Side-chain requirements of a minibinder against an Actinobaculum trypsin-like serine protease

The site on this target, a trypsin-like serine protease from an unclassified Actinobaculum, mixes exposed backbone, nonpolar side chains and positively charged arginines. A binder must cover the nonpolar surface while supplying partners for the polar groups it shields from water. All structures and outcomes here are computed, and none has been checked by experiment.

Target sequence, possibly one domain of the protein: MTAHGEQRIGPIRQSFDYRHQSGYPGLDLARARIANSYWLSWPRRGVIFHPGSPDNLGRVTGFISINASYIKGHSVCLGGINVSSSPCGTISGFRNGLVAVKGYDACGGDSGGPWTRNVSGVRLLYGVHSGSDSGCHRNNASKYSYFTPMPLIRTYWNRTLGQQMTIDLG

Starting binder, 65 residues: MRSIEELLRELIRRLSREARRRRRRGRRRRVPFVDENEPVTFTGEAYFDERGRLVDVKVIVEDTD

Structure prediction before any mutation:
Amino acid sequence: MTAHGEQRIGPIRQSFDYRHQSGYPGLDLARARIANSYWLSWPRRGVIFHPGSPDNLGRVTGFISINASYIKGHSVCLGGINVSSSPCGTISGFRNGLVAVKGYDACGGDSGGPWTRNVSGVRLLYGVHSGSDSGCHRNNASKYSYFTPMPLIRTYWNRTLGQQMTIDLG
Amino acid sequence: MRSIEELLRELIRRLSREARRRRRRGRRRRVPFVDENEPVTFTGEAYFDERGRLVDVKVIVEDTD
Repeated sequence: MTAHGEQRIGPIRQSFDYRHQSGYPGLDLARARIANSYWLSWPRRGVIFHPGSPDNLGRVTGFISINASYIKGHSVCLGGINVSSSPCGTISGFRNGLVAVKGYDACGGDSGGPWTRNVSGVRLLYGVHSGSDSGCHRNNASKYSYFTPMPLIRTYWNRTLGQQMTIDLG
Repeated sequence: MRSIEELLRELIRRLSREARRRRRRGRRRRVPFVDENEPVTFTGEAYFDERGRLVDVKVIVEDTD
């Protein structure tokens, strides 16, 4: 194990993949407990890698948890280490309960990454990356990525844990 | 209807103005808010330092209904 190469987060507590099952919303979600002391000692919370920003960092301080029809047309970007310099697309609708983002075709390993938009200095989390059309074309106007939206995430968080999902600002 | 961006921008401006009007005896403060603007509601907390400056905002944007 290298010093900072790859550090495990912790155990998976919940995992859902109902993207294609009849009678379920398009839920693709997993929850992990942060148990590794490396990450527990990390001084910053909610920070994402955001290529294209001056310092390649972003901090999530909000959720946008509204009906998907109200977020259509919003520009959103995918955080993560393996994205392009402008890993952004436009919310165009949804497919089986997942939100469809037109213009970015995410890669393997991007699953679970945050889709966000900075709105007036507040970086809002829209949801968690699920998959893409054909894998890893990155910026491509004809391709789509899909994410599990915050309303669905928060519903299953509350159902599973009996408590409201919050943001750990550190 | 004004966009979610416009509404959130106005909320931030209002919170910042409130911070400037604080008394000298300020402590670090956590001030909850609920700001209803059909069709969305902003719920969260504003964080002010000892000088009364707005230093952080936690916000959840939800359907009002």

In the starting model, the binder's third strand pairs with the target backbone at T61, F63 and S65, while its first helix lies against target I64, V119, S120 and V122. Binder E5, D56 and E62 form salt bridges with target R117, R59 and R154, respectively. Each variant is made from, and compared with, the working design, meaning the best one so far.

Variant 1. Versus the starting design, the variant with P39→E and V57→I is probably the stronger binder. Binder loop position 39 touches target Y70 both before and after. On the third strand, V57 only grazes target T61, whereas I57 makes a backbone hydrogen bond to it and reaches target V122. On the helix, binder E5 gains a backbone hydrogen bond to target S120, which binder L8 now also touches. The larger isoleucine may seat strand and helix more snugly, but neither mutation can be credited alone. Both are carried forward.

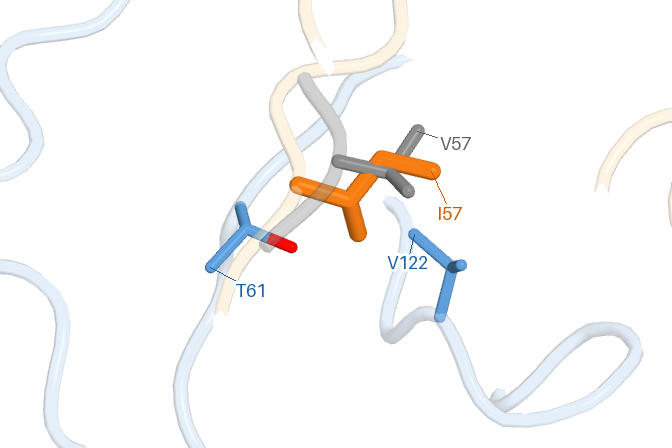
V57→I beside target T61 and V122, with the old side chain gray, the new one orange and target residues blue. Dashes in these pictures mark polar contacts in a single prediction; only those that persist from model to model count as bonds in the text.

Variant 2. The mutation is D63→F, and the result is predicted to bind more loosely than the working design. Binder D63, on the third strand, touches target I66 and hydrogen-bonds to the backbone of target N67. Phenylalanine gives up that bond and spreads over target I66, N67 and Y70. The wider contact brings no benefit, perhaps because the ring is too bulky here. D63 stays.

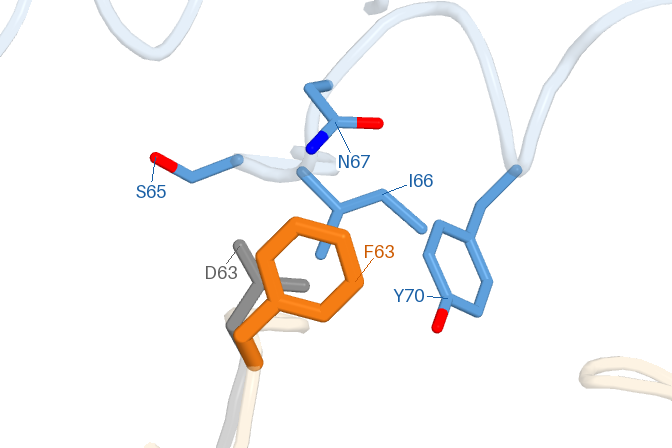
D63→F with target S65, I66, N67 and Y70.

Variant 3. Should the binder carry I57→H, its predicted affinity falls sharply. The model no longer places the binder reliably, so no new contacts can be described. Binder I57 lies against target V122, and a flat, polar imidazole is plausibly a poor substitute for an aliphatic group there. The working design keeps isoleucine.

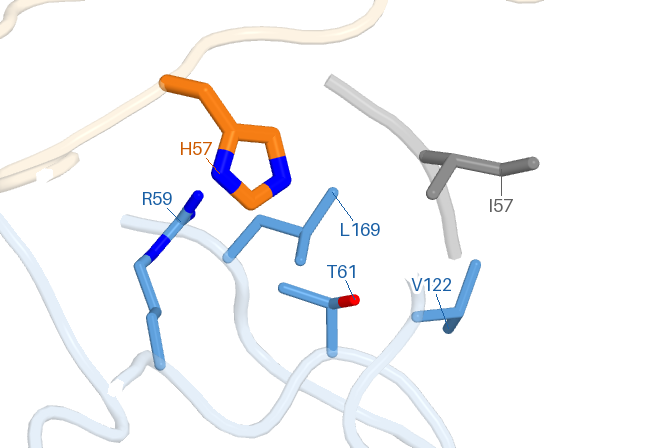
I57→H, overlaid on the earlier design's pose, with target R59, T61, V122 and L169.

Variant 4. Introducing I4→R and V61→F greatly lowers the predicted affinity, leaving the binding arrangement uncertain. Binder I4, on the helix, only brushes target I64, I66, H74 and V119. Binder V61 pairs with the backbone of target F63 and S65 and rests its side chain on target I64. Either a charge near nonpolar surface or a large ring within the strand pairing could be responsible. Neither mutation is kept.

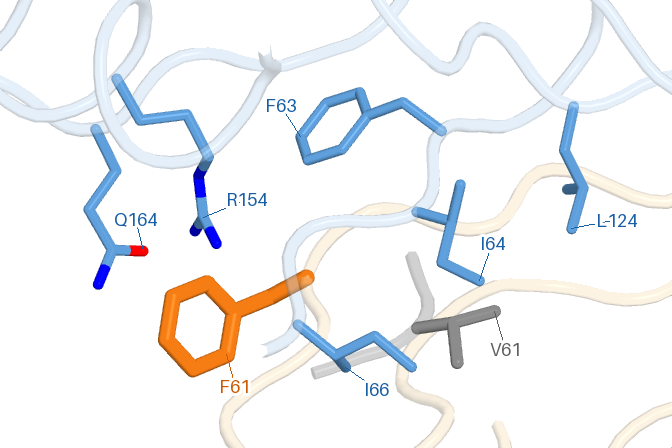
V61→F, overlaid on the earlier design's pose, with target F63, I64, I66, L124, R154 and Q164.

Variant 5. Versus the working design, the E39→R variant is probably about as good a binder. Arginine in this binder loop lies against target Y70 as glutamate does, and binder E62 gains some contact with target R154. The sign of the charge seems to matter little, possibly because either side chain can offer its methylene groups to the ring while its tip stays in water. E39 is retained.

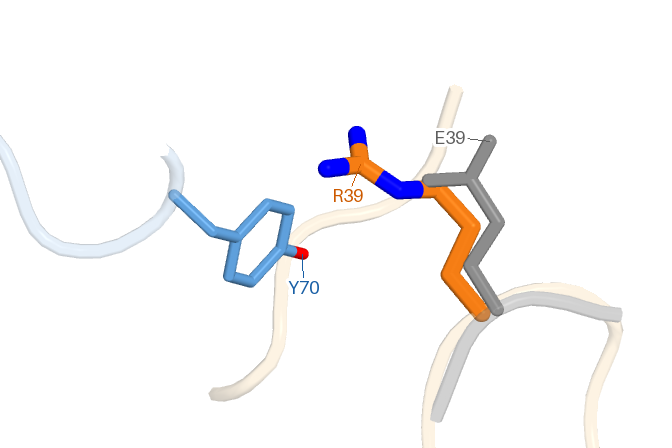
E39→R beside target Y70.

Variant 6. The mutations are E39→Q and E62→L, and the resulting binder is predicted to be far looser, with no dependable placement on the target. Glutamine neutralizes the binder residue beside target Y70, while leucine on the third strand cannot form the salt bridge that binder E62 makes with target R154. Losing that ion pair is a reasonable suspect, although the two effects are not separated. Both glutamates stay.

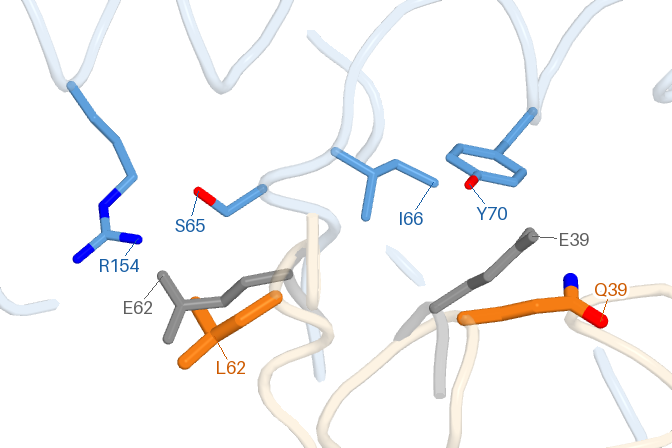
E62→L and E39→Q with target S65, I66, Y70 and R154.

Variant 7. With K58→M, the binder's affinity is expected to hold roughly steady. Binder K58, on the third strand, hydrogen-bonds to the backbone of target I167 and touches target I167 and L169. Methionine keeps only the L169 contact, while binder E62 again gains contact with target R154. The lysine's charge and hydrogen bond thus appear dispensable when another long, flexible chain takes its place. The working design is unchanged.

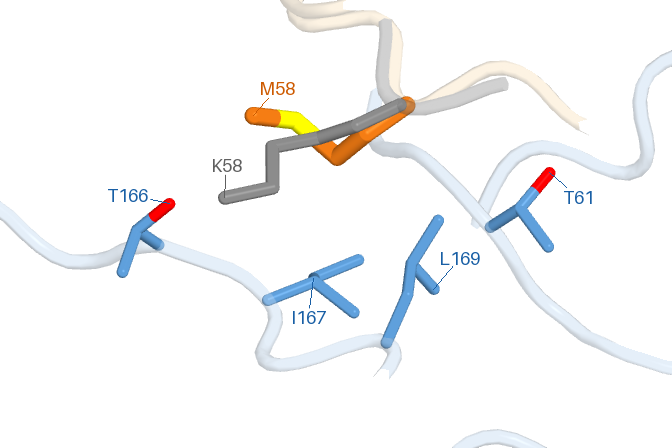
K58→M with target T61, T166, I167 and L169.

Variant 8. Introducing V61→F alone greatly lowers the predicted affinity, and no credible complex emerges. This mutation is therefore enough to account for variant 4, leaving the effect of I4→R unknown. Valine suits a strand and fits against target I64. A phenyl ring probably needs more room than the backbone pairing with target F63 and S65 allows. Binder V61 stays.

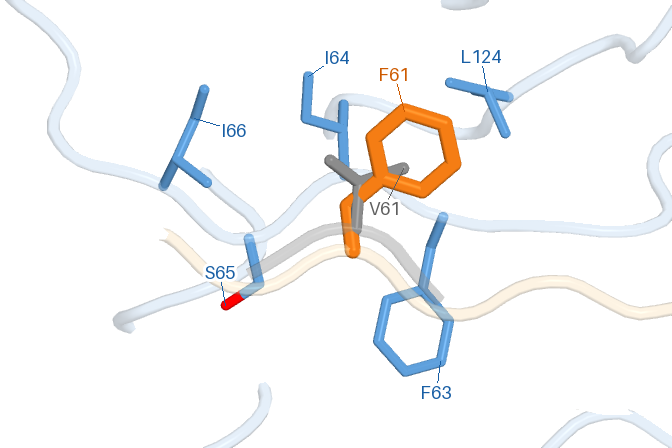
V61→F, overlaid on the earlier design's pose, with target F63, I64, S65, I66 and L124.

Variant 9. Versus the working design, the variant with I57→V and K58→V is probably a much weaker binder. Binder V57 keeps the backbone hydrogen bond to target T61 but falls short of target V122. Binder V58 still touches target L169 but loses both the contact and the hydrogen bond with target I167. Methionine loses those too at no clear cost, so the V122 contact or the short, branched shape at 58 is the likelier cause. Neither mutation is adopted.

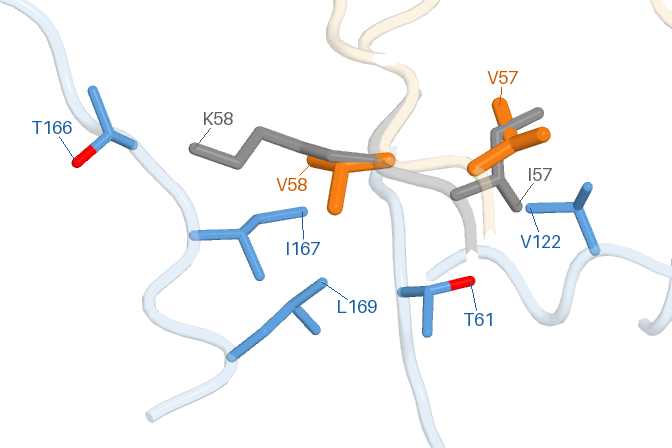
K58→V and I57→V with target T61, V122, T166, I167 and L169.

Variant 10. The mutation is L8→A, and the modelled binder is far looser than the working design. Binder L8 extends from the helix onto target V119, S120 and V122. With alanine there, the model finds no settled position for the binder. Since alanine suits helices well, the likely cause is lost nonpolar contact, a methyl group being too short to cover this patch. L8 is retained.

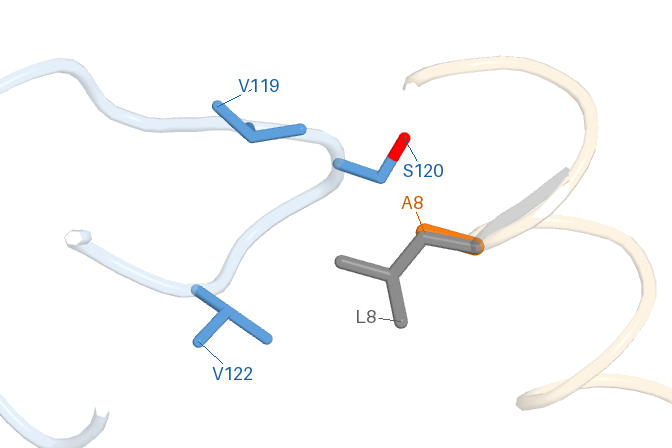
L8→A, overlaid on the earlier design's pose, with target V119, S120 and V122.

Variant 11. Should the binder carry E5→P, its computed affinity drops steeply. Proline preserves this helix position's contact with target V119 and its backbone hydrogen bond to target S120. However, the salt bridge to target R117 disappears, and binder L8 loses touch with S120. The missing ion pair is a likely cause, and proline may also distort the helix. E5 stays.

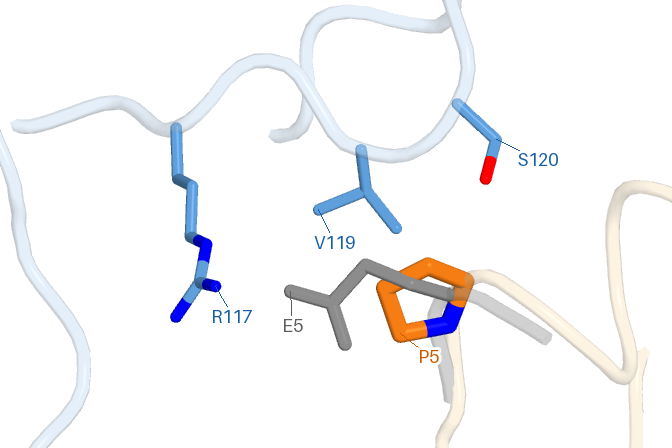
E5→P with target R117, V119 and S120.

Variant 12. Introducing E39→I greatly lowers the predicted affinity, and the binder's placement becomes unreliable. Binder E39 touches only target Y70, which a nonpolar residue might be expected to suit, so the contacts do not explain the result. Since glutamate and arginine both serve, the loop may prefer a flexible, water-compatible side chain to a β-branched one. The mutation is dropped.

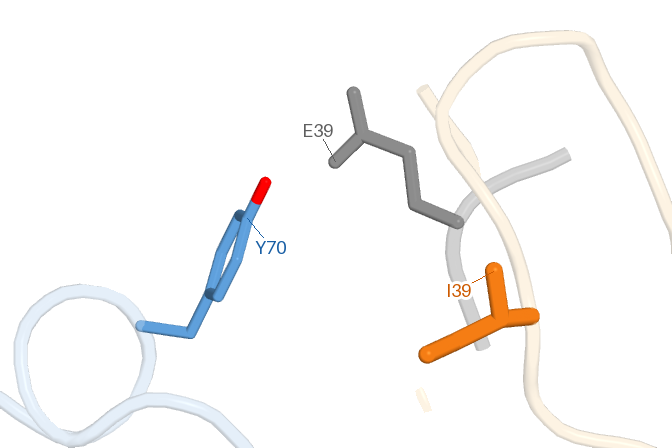
E39→I, overlaid on the earlier design's pose, beside target Y70.

Variant 13. Versus the working design, the variant with E5→K and Y47→F is probably much weaker, and its bound position is unresolved. Lysine puts a positive charge where binder E5 pairs with target R117, which should turn attraction into repulsion. Binder Y47, on the second strand, lies against target L169, and phenylalanine removes only its hydroxyl. The charge reversal looks the likelier cause but is not isolated. Neither mutation is kept.

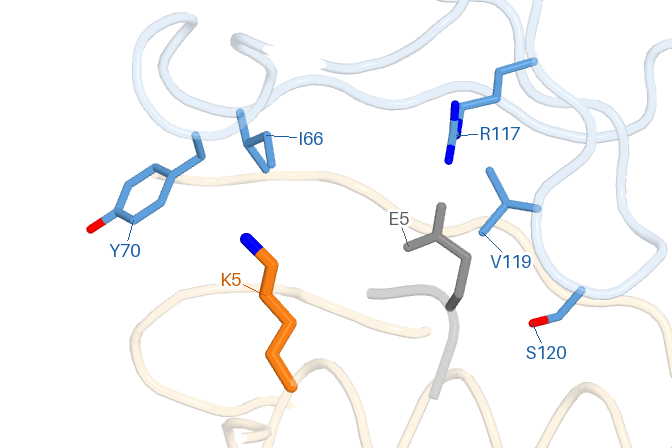
E5→K, overlaid on the earlier design's pose, with target I66, Y70, R117, V119 and S120.

Variant 14. The mutation is D63→W, and the result is predicted to be a looser binder than the working design. Like phenylalanine, tryptophan touches target I66, N67 and Y70 and forfeits the hydrogen bond to the N67 backbone. Their agreement suggests that large aromatic groups fit this end of the binder strand poorly, even though they reach more of the target. D63 is retained.

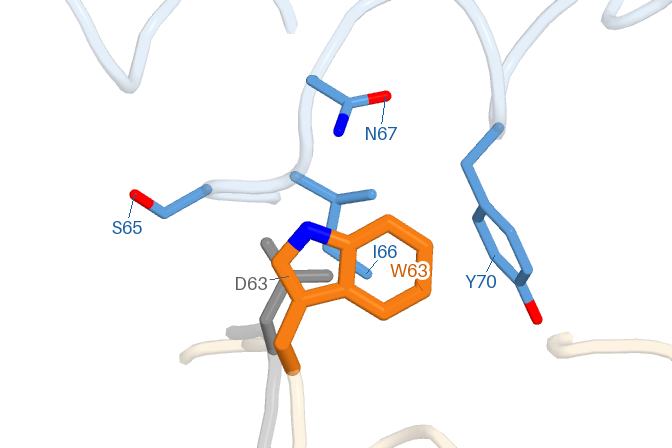
D63→W with target S65, I66, N67 and Y70.

Variant 15. With E5→I, the binder's affinity is expected to fall sharply, and the model yields no trustworthy complex. Isoleucine could in principle cover target V119, but it cannot pair with target R117 and is less suited to a helix. Together with the proline result, this points to the glutamate's negative charge as the important feature. Binder E5 stays.

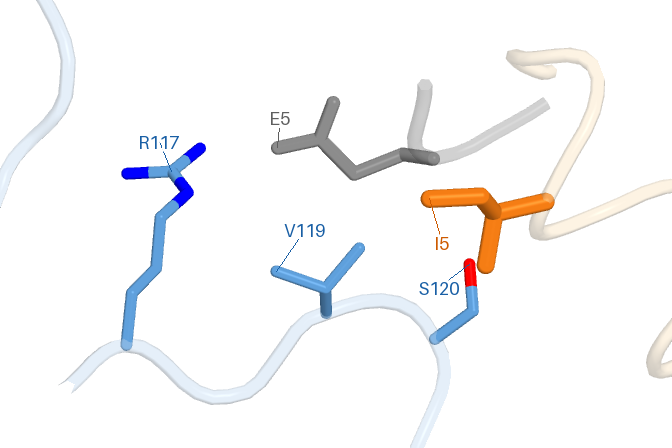
E5→I, overlaid on the earlier design's pose, with target R117, V119 and S120.

Variant 16. Introducing D63→P raises the predicted affinity. Proline keeps the contact with target I66 and loses the hydrogen bond to target N67, so the contacts alone do not explain the gain. That bond is evidently not essential, and its loss cannot by itself explain the aromatic variants. A compact, rigid residue may steady the end of the binder strand without crowding the target. P63 joins the working design.

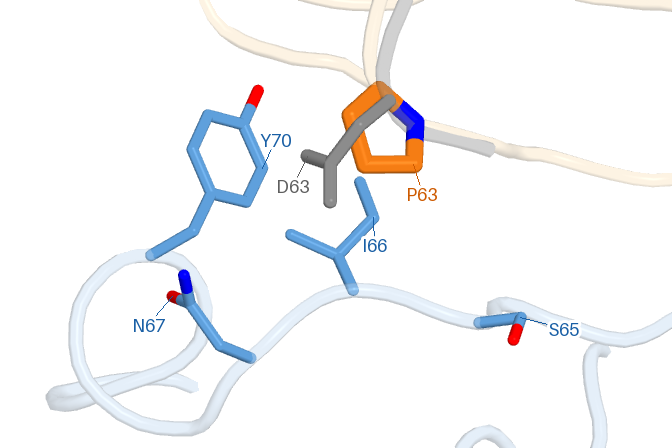
D63→P with target S65, I66, N67 and Y70.

Variant 17. Versus the new working design, the variant with E5→L and Y47→F is probably a much weaker binder, with no well-defined bound arrangement. Leucine suits a helix but cannot replace the salt bridge from binder E5 to target R117, a deficit shared by every replacement tried there. The effect of removing the hydroxyl from binder Y47, beside target L169, remains unknown because that mutation is never made alone. Both are discarded.

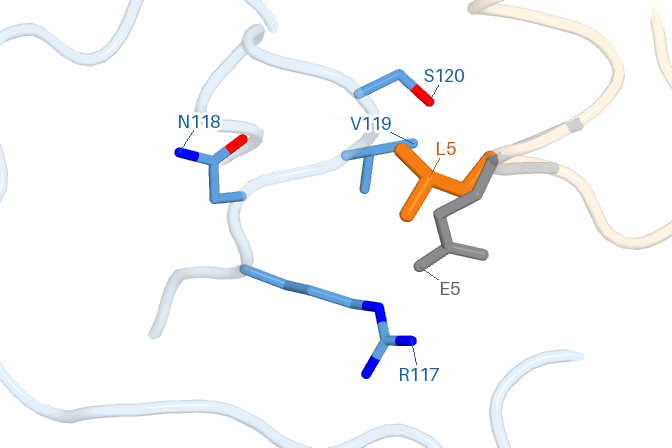
E5→L, overlaid on the earlier design's pose, with target R117, N118, V119 and S120.

The best design overall is variant 16, which carries P39→E, V57→I and D63→P. It is predicted to bind far better than the starting design, and its interface is modelled with confidence.

Final binder: MRSIEELLRELIRRLSREARRRRRRGRRRRVPFVDENEEVTFTGEAYFDERGRLVDIKVIVEPTD

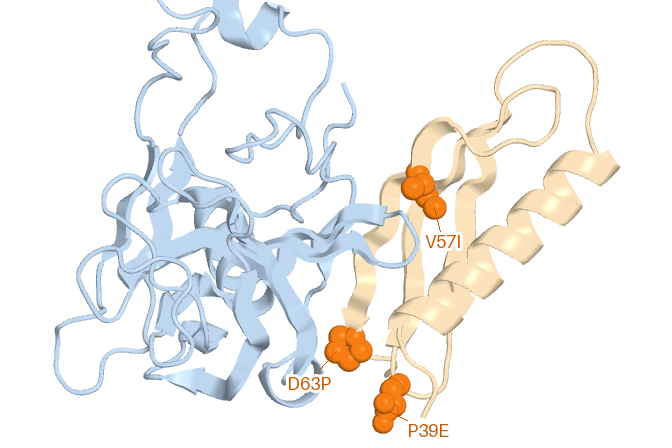
The whole final complex, with the target pale blue, the binder pale orange and the side chains that differ from the start shown as orange spheres.

For this target, the predictions favor a binder strand whose V59 and V61 pair with the backbone of target T61, F63 and S65. Along that strand they favor isoleucine at 57 to reach target V122, a long, flexible lysine or methionine at 58 beside target L169, a compact valine at 61 against target I64, and proline at 63 against target I66. On the binder helix, they favor glutamate at 5 opposite target R117 and leucine at 8 over target V119, S120 and V122. Binder loop position 39 accepts glutamate or arginine beside target Y70. The salt bridges from binder D56 to target R59 and from binder E62 to target R154 persist in the final model, although the first is never tested and the second only alongside another mutation.

The predictions argue against aromatic bulk at binder positions 61 and 63, histidine at 57, valine at both 57 and 58, isoleucine at 39, trimming L8 to alanine, and giving up the negative charge at 5.